Changing a nanobody against a DUF35 domain-containing protein

The target is a DUF35 domain-containing protein from Actinomycetaceae.

Target sequence: MATPVWVTGDIIAITYPGAPGGNGAHTPEVRIAVETTAGLLTLIFQGRRTIDCVRVGDRIRARIVPLRRRGVLVAYNPEYIVL

Starting nanobody, numbered sequentially along its chain: QVQLQESGGGLVQAGGSLRLSCAASERLSDFYEVGWFRQGPGKEREFAAAISWELGRTYYADSVKGRFTISRDNDKNTVYLQMNSLKPDDTAVYYCAATNEILSTGILKPSDVNYWGQGTQVTVSS

The two are predicted to dock like this:
Amino acid sequence: MATPVWVTGDIIAITYPGAPGGNGAHTPEVRIAVETTAGLLTLIFQGRRTIDCVRVGDRIRARIVPLRRRGVLVAYNPEYIVL
Amino acid sequence: QVQLQESGGGLVQAGGSLRLSCAASERLSDFYEVGWFRQGPGKEREFAAAISWELGRTYYADSVKGRFTISRDNDKNTVYLQMNSLKPDDTAVYYCAATNEILSTGILKPSDVNYWGQGTQVTVSS
């Protein structure tokens, strides 16, 4: 059973989905790149085109189940708080 | 209940060396950072050094850089602080500290710490 952990890091990039219809039928995602002591973390919010009150340079606290892909931590739809 | 037990403190002459050990009651991989704080007479507890478990990155307070080296031995569930070129100003109670969160920086504040040891006295004489 995977155990969630809290992570705190600095947002260094936010990637928004492209224009509707340009990517076929797949679900839009907002991706937030976060720098942490465990390396780069990518937060992926599926089903969204925007995300409120989040900017590059903000500190974010999220609750994730750590999953590393190609050396980068990845978390889908995590609970989070902007600090 | 997680327990951290320090050892290796004592009295040493200025310019000397000392190695502190912190043994954990659970595997070190259950923590994200393990390190050391110190509290000198009449002072607040301050960060000295830490090592991140996953990447093994080390972090030091400016006052100890180049003189202290933090390391870990996962087989023994132990973190070490090698203290060289000791000065009277290094006199303090040294506390092992551990976190159970991934942080933005490895230079810790006391509020980042989830588990504390009981402390070991280091006294550096002239």

All structures and effects on binding here are model predictions, and experiments might show something different.

Step 1 changes the nanobody's Phe31 to Tyr in CDR1 and Leu55 to Tyr in CDR2. Phe31 has no stable contact with the target, while Leu55 rests against target Ala38. The pair scores below the starting design, which remains the baseline. No reliable pose emerges, so neither change can be singled out.

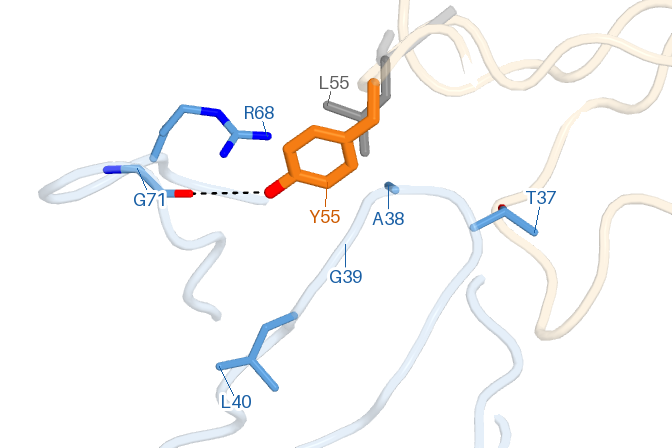
Leu55 to Tyr near target Ala38 and Gly39, with the old side chain gray, the new one orange and target residues blue. Here and below, any dashes link polar atoms that lie close in one sampled model; the description keeps to bonds found in a majority of the models.

Step 2 changes Glu33 to Val in CDR1, where the glutamate hydrogen-bonds to target Thr37. The modelled interface improves greatly, and this becomes the baseline. Val33 packs against Thr37, and the nanobody's Ile102 gains a contact with target Val5. Burying a charge is costly, so a compact nonpolar group probably suits this spot better, even at the price of a hydrogen bond.

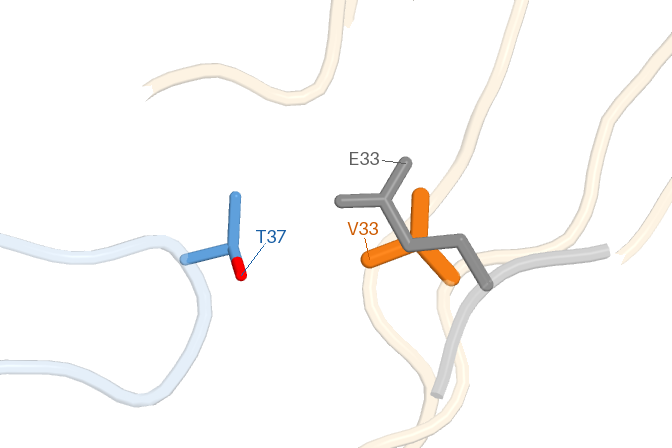
Glu33 to Val beside target Thr37.

Step 3 combines Tyr59 to Phe in CDR2 with Leu103 to Ile in CDR3. Tyr59 only grazes target Thr37, whereas Leu103 hydrogen-bonds to it through the backbone. The result scores far below the baseline and has no dependable pose. Isoleucine branches close to the backbone and might disturb those bonds, though the lost tyrosine hydroxyl could also matter.

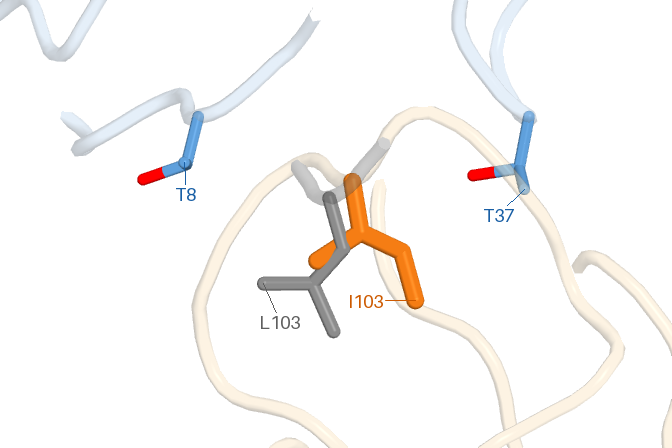
Leu103 to Ile near target Thr8 and Thr37.

Step 4 changes Glu101 to Asn and Ile102 to Leu in CDR3. Glu101 lies against target Trp6 and forms a salt bridge with Arg61. Ile102 touches target Val5, Val7, Thr36 and Ala38, and its backbone pairs with those of Trp6 and Thr8. The modelled interface deteriorates sharply, leaving the nanobody's placement uncertain. Removing a charge while reshaping its neighbor may loosen the loop's hold on this strand.

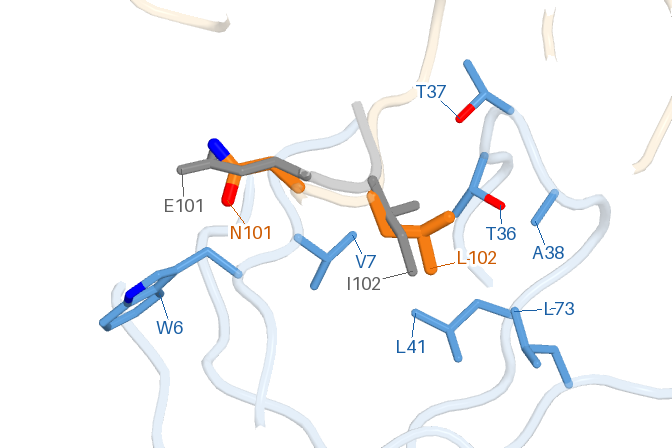
Glu101 to Asn and Ile102 to Leu near target Trp6, Val7 and Thr36.

In step 5, Ser52 to Gly removes a CDR2 side chain that just brushes target Thr37. This variant falls far below the baseline. Gly52 makes no lasting contact, but so small a loss hardly explains the drop. Glycine's flexibility may unsettle the loop.

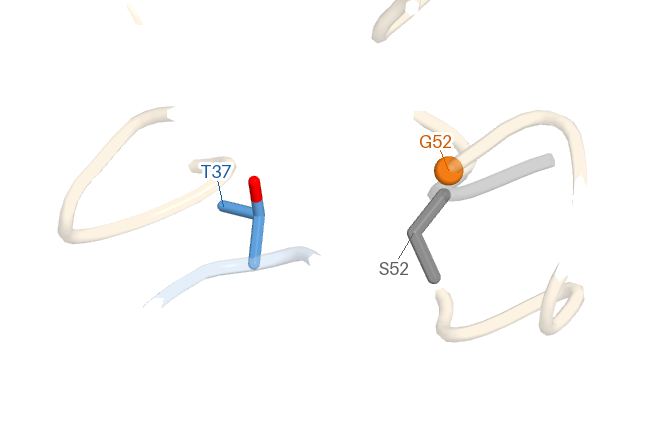
Ser52 to Gly beside target Thr37.

Step 6 tries Glu101 to Asp and Ile102 to Phe, at the residues that hold target Arg61 and the strand from Val5 to Thr8. The modelled interface deteriorates severely, with no trustworthy pose. Aspartate keeps the charge but has less reach, and phenylalanine may be too bulky for the space by target Val7.

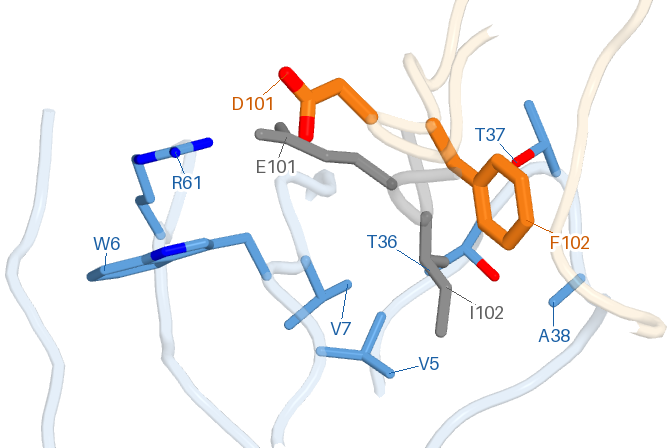
Glu101 to Asp and Ile102 to Phe, laid onto the earlier design's pose near target Trp6, Val7 and Arg61.

Step 7 makes Leu55 to Tyr alone, replacing the leucine that rests on target Ala38. It scores about level with the baseline and is not kept. Tyr55 covers both Ala38 and Gly39, so there seems to be room for a ring here, but little reward.

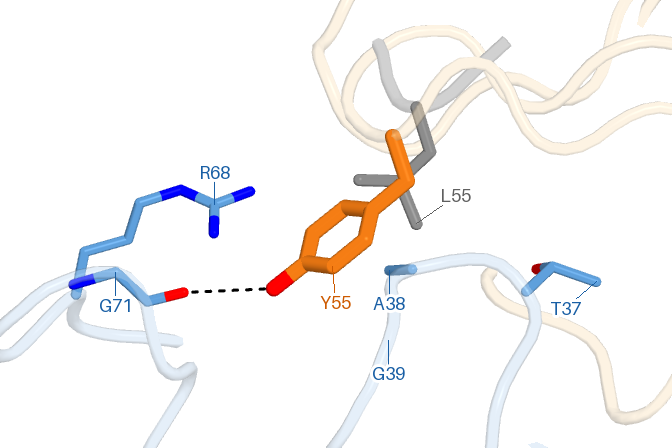
Leu55 to Tyr beside target Ala38 and Gly39.

Step 8 changes Glu101 to Met and Ile102 to Val, again at the contacts with target Arg61 and the Val5 to Thr8 strand. The design scores far below the baseline. Met101 loses Trp6 and Arg61 and merely skims target Thr37, while Val102 loses Val5 and the backbone bond to Trp6. The salt bridge from nanobody Glu54 to target Arg68 also disappears, suggesting that the disturbance spreads beyond CDR3.

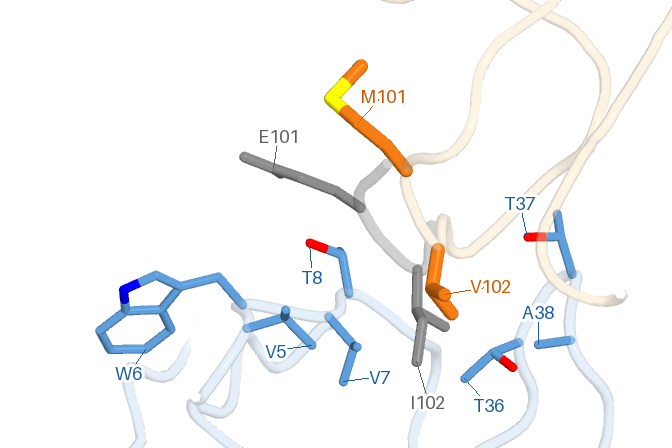
Glu101 to Met and Ile102 to Val near target Val5, Trp6 and Thr37.

Step 9 pairs Leu103 to Thr with Thr105 to Gln in CDR3. Leu103 makes backbone hydrogen bonds to target Thr37, which Thr105 touches only lightly. The modelled interface deteriorates steeply, and no convincing pose is found. Even a residue that binds through its backbone may need its side chain to shape the loop, though either change could be responsible.

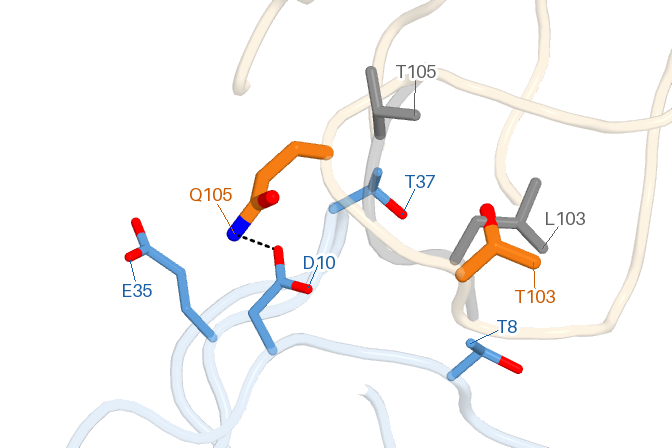
Leu103 to Thr and Thr105 to Gln near target Thr8, Glu35 and Thr37.

Step 10 isolates Ile102 to Leu, at the side chain nestled among target Val5, Val7, Thr36 and Ala38. It scores below the baseline. Leu102 retains the backbone bonds and most of the packing but no longer reaches Val5. The two residues are isomers, so shape is the likely issue, along with isoleucine's preference for an extended backbone.

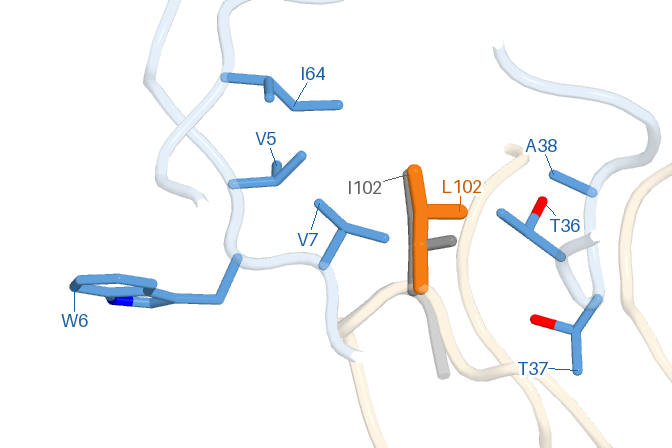
Ile102 to Leu among target Val5, Val7, Thr36 and Ala38.

Step 11 changes Phe31 to Tyr and Tyr32 to Phe in CDR1. In the current baseline, Phe31 sits against target Ala38, Pro66 and Leu73, and Tyr32 has no consistent contact. The modelled interface improves, and both changes are carried forward. Tyr31 keeps the same partners and Phe32 meets target Val5, although a salt bridge from nanobody Arg57 to target Glu35 is lost. A ring without a hydroxyl may suit the nonpolar Val5, but the credit belongs to the pair.

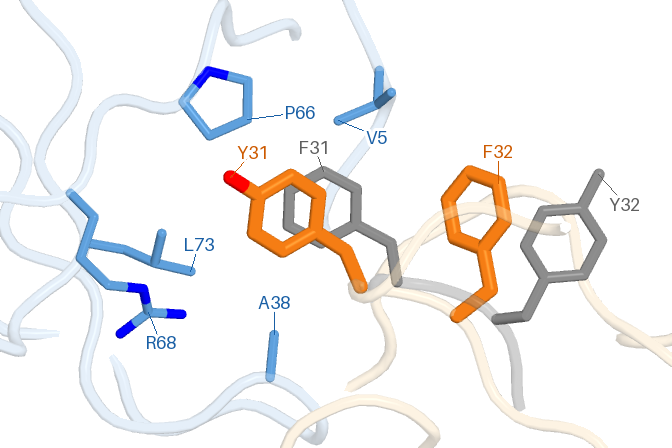
Phe31 to Tyr and Tyr32 to Phe near target Val5, Ala38, Pro66 and Leu73.

Step 12 brings Ser104 to Val and Thr105 to Leu into CDR3. Ser104 lies on target Gly9 and shares a backbone hydrogen bond with Thr8, while Thr105 grazes Thr37. The pair lands far below the baseline, without a reliable pose. Valine's early branch might hinder backbone pairing, or leucine might crowd the loop.

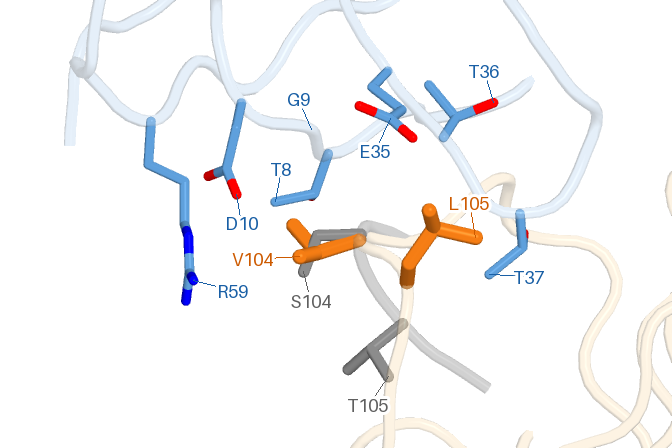
Ser104 to Val and Thr105 to Leu near target Thr8, Gly9 and Thr37.

Step 13 changes Tyr31 to Asn and Ile102 to Thr. The tyrosine covers target Ala38, Pro66 and Leu73, and the isoleucine packs against Val7, Thr36 and Ala38. The modelled interface deteriorates heavily, and the pose is unresolved. Both changes put smaller, polar groups at largely nonpolar sites, which probably costs hydrophobic packing.

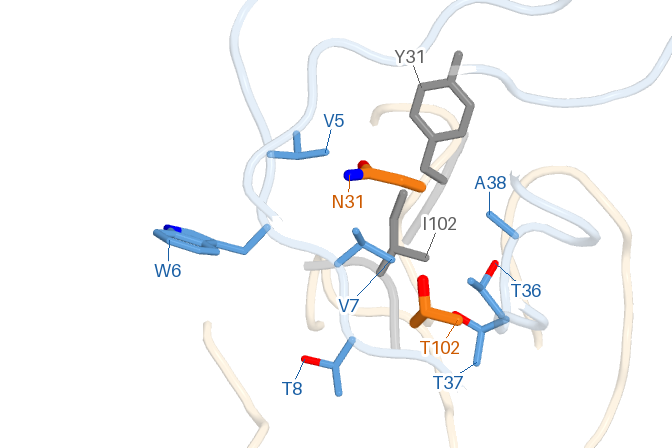
Tyr31 to Asn and Ile102 to Thr, laid onto the earlier design's pose near target Val7, Thr36 and Ala38.

Step 14 makes Glu54 to Asp in CDR2 and Ser104 to Asp. Glu54 forms a salt bridge with target Arg68, and Ser104 contacts Thr8 and Gly9. The modelled interface is essentially unchanged, and the baseline stays. Asp54 preserves its bridge. Asp104 adds packing on target Thr8 and a bridge to Arg59, but it also approaches Asp10, so attraction and repulsion may cancel.

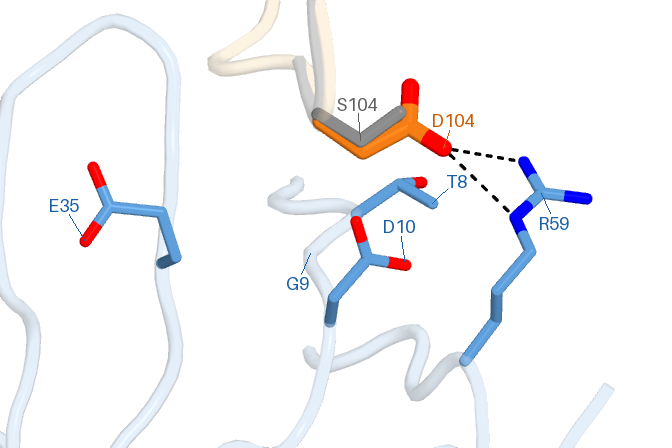
Ser104 to Asp near target Asp10 and Arg59.

Step 15 changes Tyr31 to Leu, on the target's Ala38, Pro66 and Leu73 patch, and Ser104 to Tyr, beside its Thr8 and Gly9. This design scores above the baseline and replaces it. Leu31 holds the same patch, and nanobody Leu55 gains target Gly39. Tyr104 keeps the backbone bond and lies across Thr8, Gly9 and Arg59. Its ring plausibly adds contact without placing a charge near target Asp10, though neither change is tested alone.

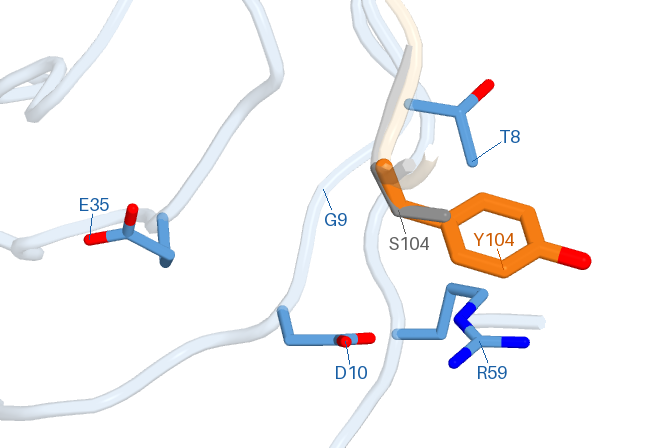
Ser104 to Tyr near target Thr8, Gly9 and Arg59.

Step 16 tries Leu103 to Gly and Tyr104 to Trp. Leu103 bonds to target Thr37 through its backbone, and Tyr104 spans Thr8, Gly9 and Arg59. The modelled interface deteriorates drastically, and no pose can be trusted. Glycine may leave the loop too mobile, and the larger ring may add strain.

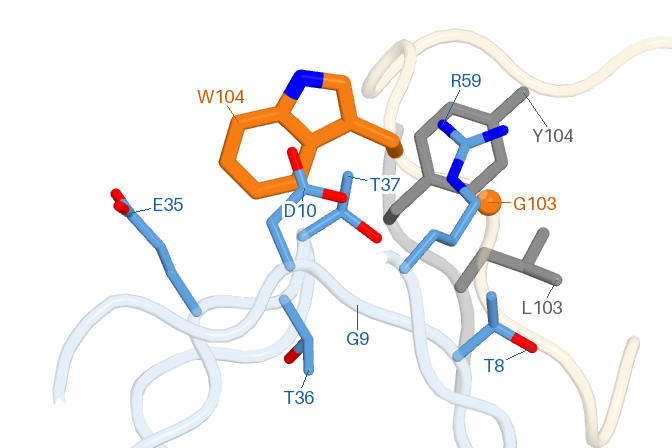
Leu103 to Gly and Tyr104 to Trp near target Thr8, Thr37 and Arg59.

Step 17 combines Leu55 to Ile, against target Ala38 and Gly39, with Tyr104 to Trp, over Thr8, Gly9 and Arg59. It scores below the baseline. Both new residues keep those partners, and nanobody Ser52 gains packing and a hydrogen bond with target Thr37. However, nanobody Leu31 loses its whole patch, so a shift in pose may be the cost.

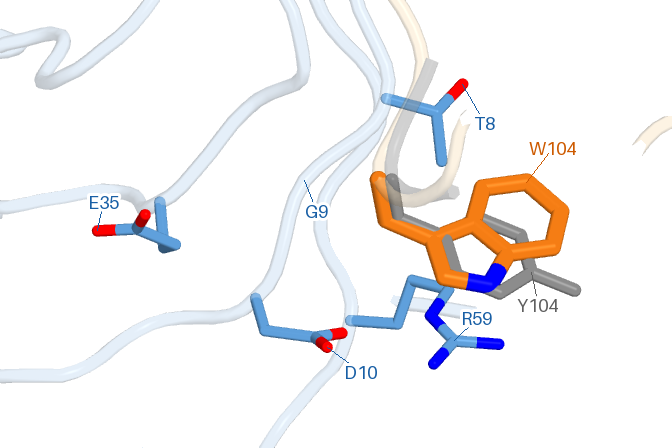
Tyr104 to Trp near target Thr8, Gly9 and Arg59.

Step 18 changes Leu31 to Asn and Ile102 to Met. Both old residues touch target Ala38, with Leu31 also on Pro66 and Leu73, and Ile102 on Val7 and Thr36. The variant scores far below the baseline and finds no dependable pose. Asparagine is probably a poor match for a nonpolar patch, and flexible methionine may not reproduce isoleucine's fit.

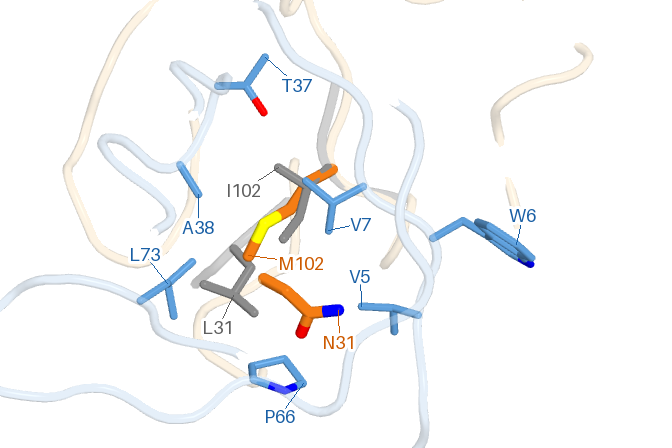
Leu31 to Asn and Ile102 to Met near target Val7, Ala38, Pro66 and Leu73.

Step 19 changes Glu54 to Gln, at the salt bridge with target Arg68. The modelled interface holds about steady, and the baseline is retained. Gln54 hydrogen-bonds to Arg68, suggesting that a polar partner is enough there.

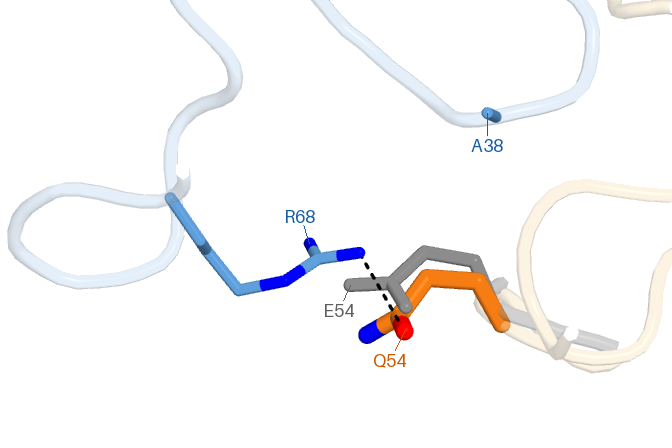
Glu54 to Gln beside target Arg68.

The best design is the one from step 15, which scores far above the start and has a confidently predicted interface. It carries Phe31 to Leu, Tyr32 to Phe, Glu33 to Val and Ser104 to Tyr.

Final sequence: QVQLQESGGGLVQAGGSLRLSCAASERLSDLFVVGWFRQGPGKEREFAAAISWELGRTYYADSVKGRFTISRDNDKNTVYLQMNSLKPDDTAVYYCAATNEILYTGILKPSDVNYWGQGTQVTVSS

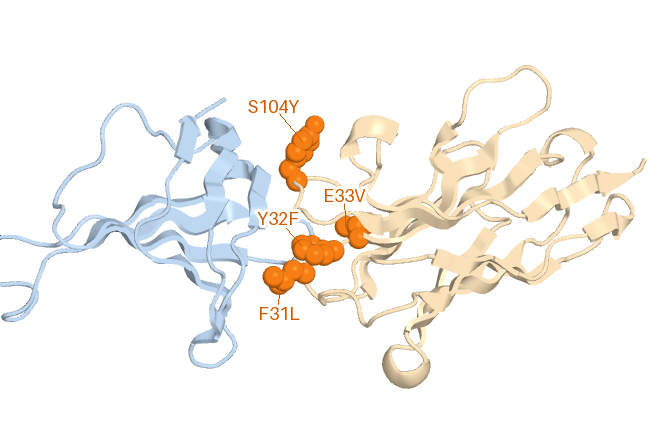
The final complex, with the target pale blue, the nanobody pale orange and side chains that differ from the start as orange spheres.

The predictions favor a CDR3 whose backbone, at nanobody positions 102 to 104, hydrogen-bonds to target Trp6, Thr8 and Thr37. They favor keeping Glu101 opposite target Arg61, Ile102 against Val7, and Leu103 by Thr37. Every variant altering these three fares worse, although only position 102 is changed alone. At 104, the best design uses an uncharged tyrosine ring across target Thr8, Gly9 and Arg59.

In CDR1, the predictions favor nonpolar packing: Val33 on target Thr37, the clearest single gain, Phe32 on Val5, and leucine or an aromatic ring at 31 on Ala38, Pro66 and Leu73. CDR2 is more tolerant, accepting an acid or glutamine at 54 opposite target Arg68, and leucine or tyrosine at 55. The predictions argue against glutamate at 33, glycine at 52 and reshaping Ile102, and, on the weaker evidence of paired changes, against asparagine at 31, valine or tryptophan at 104, and longer side chains at 105.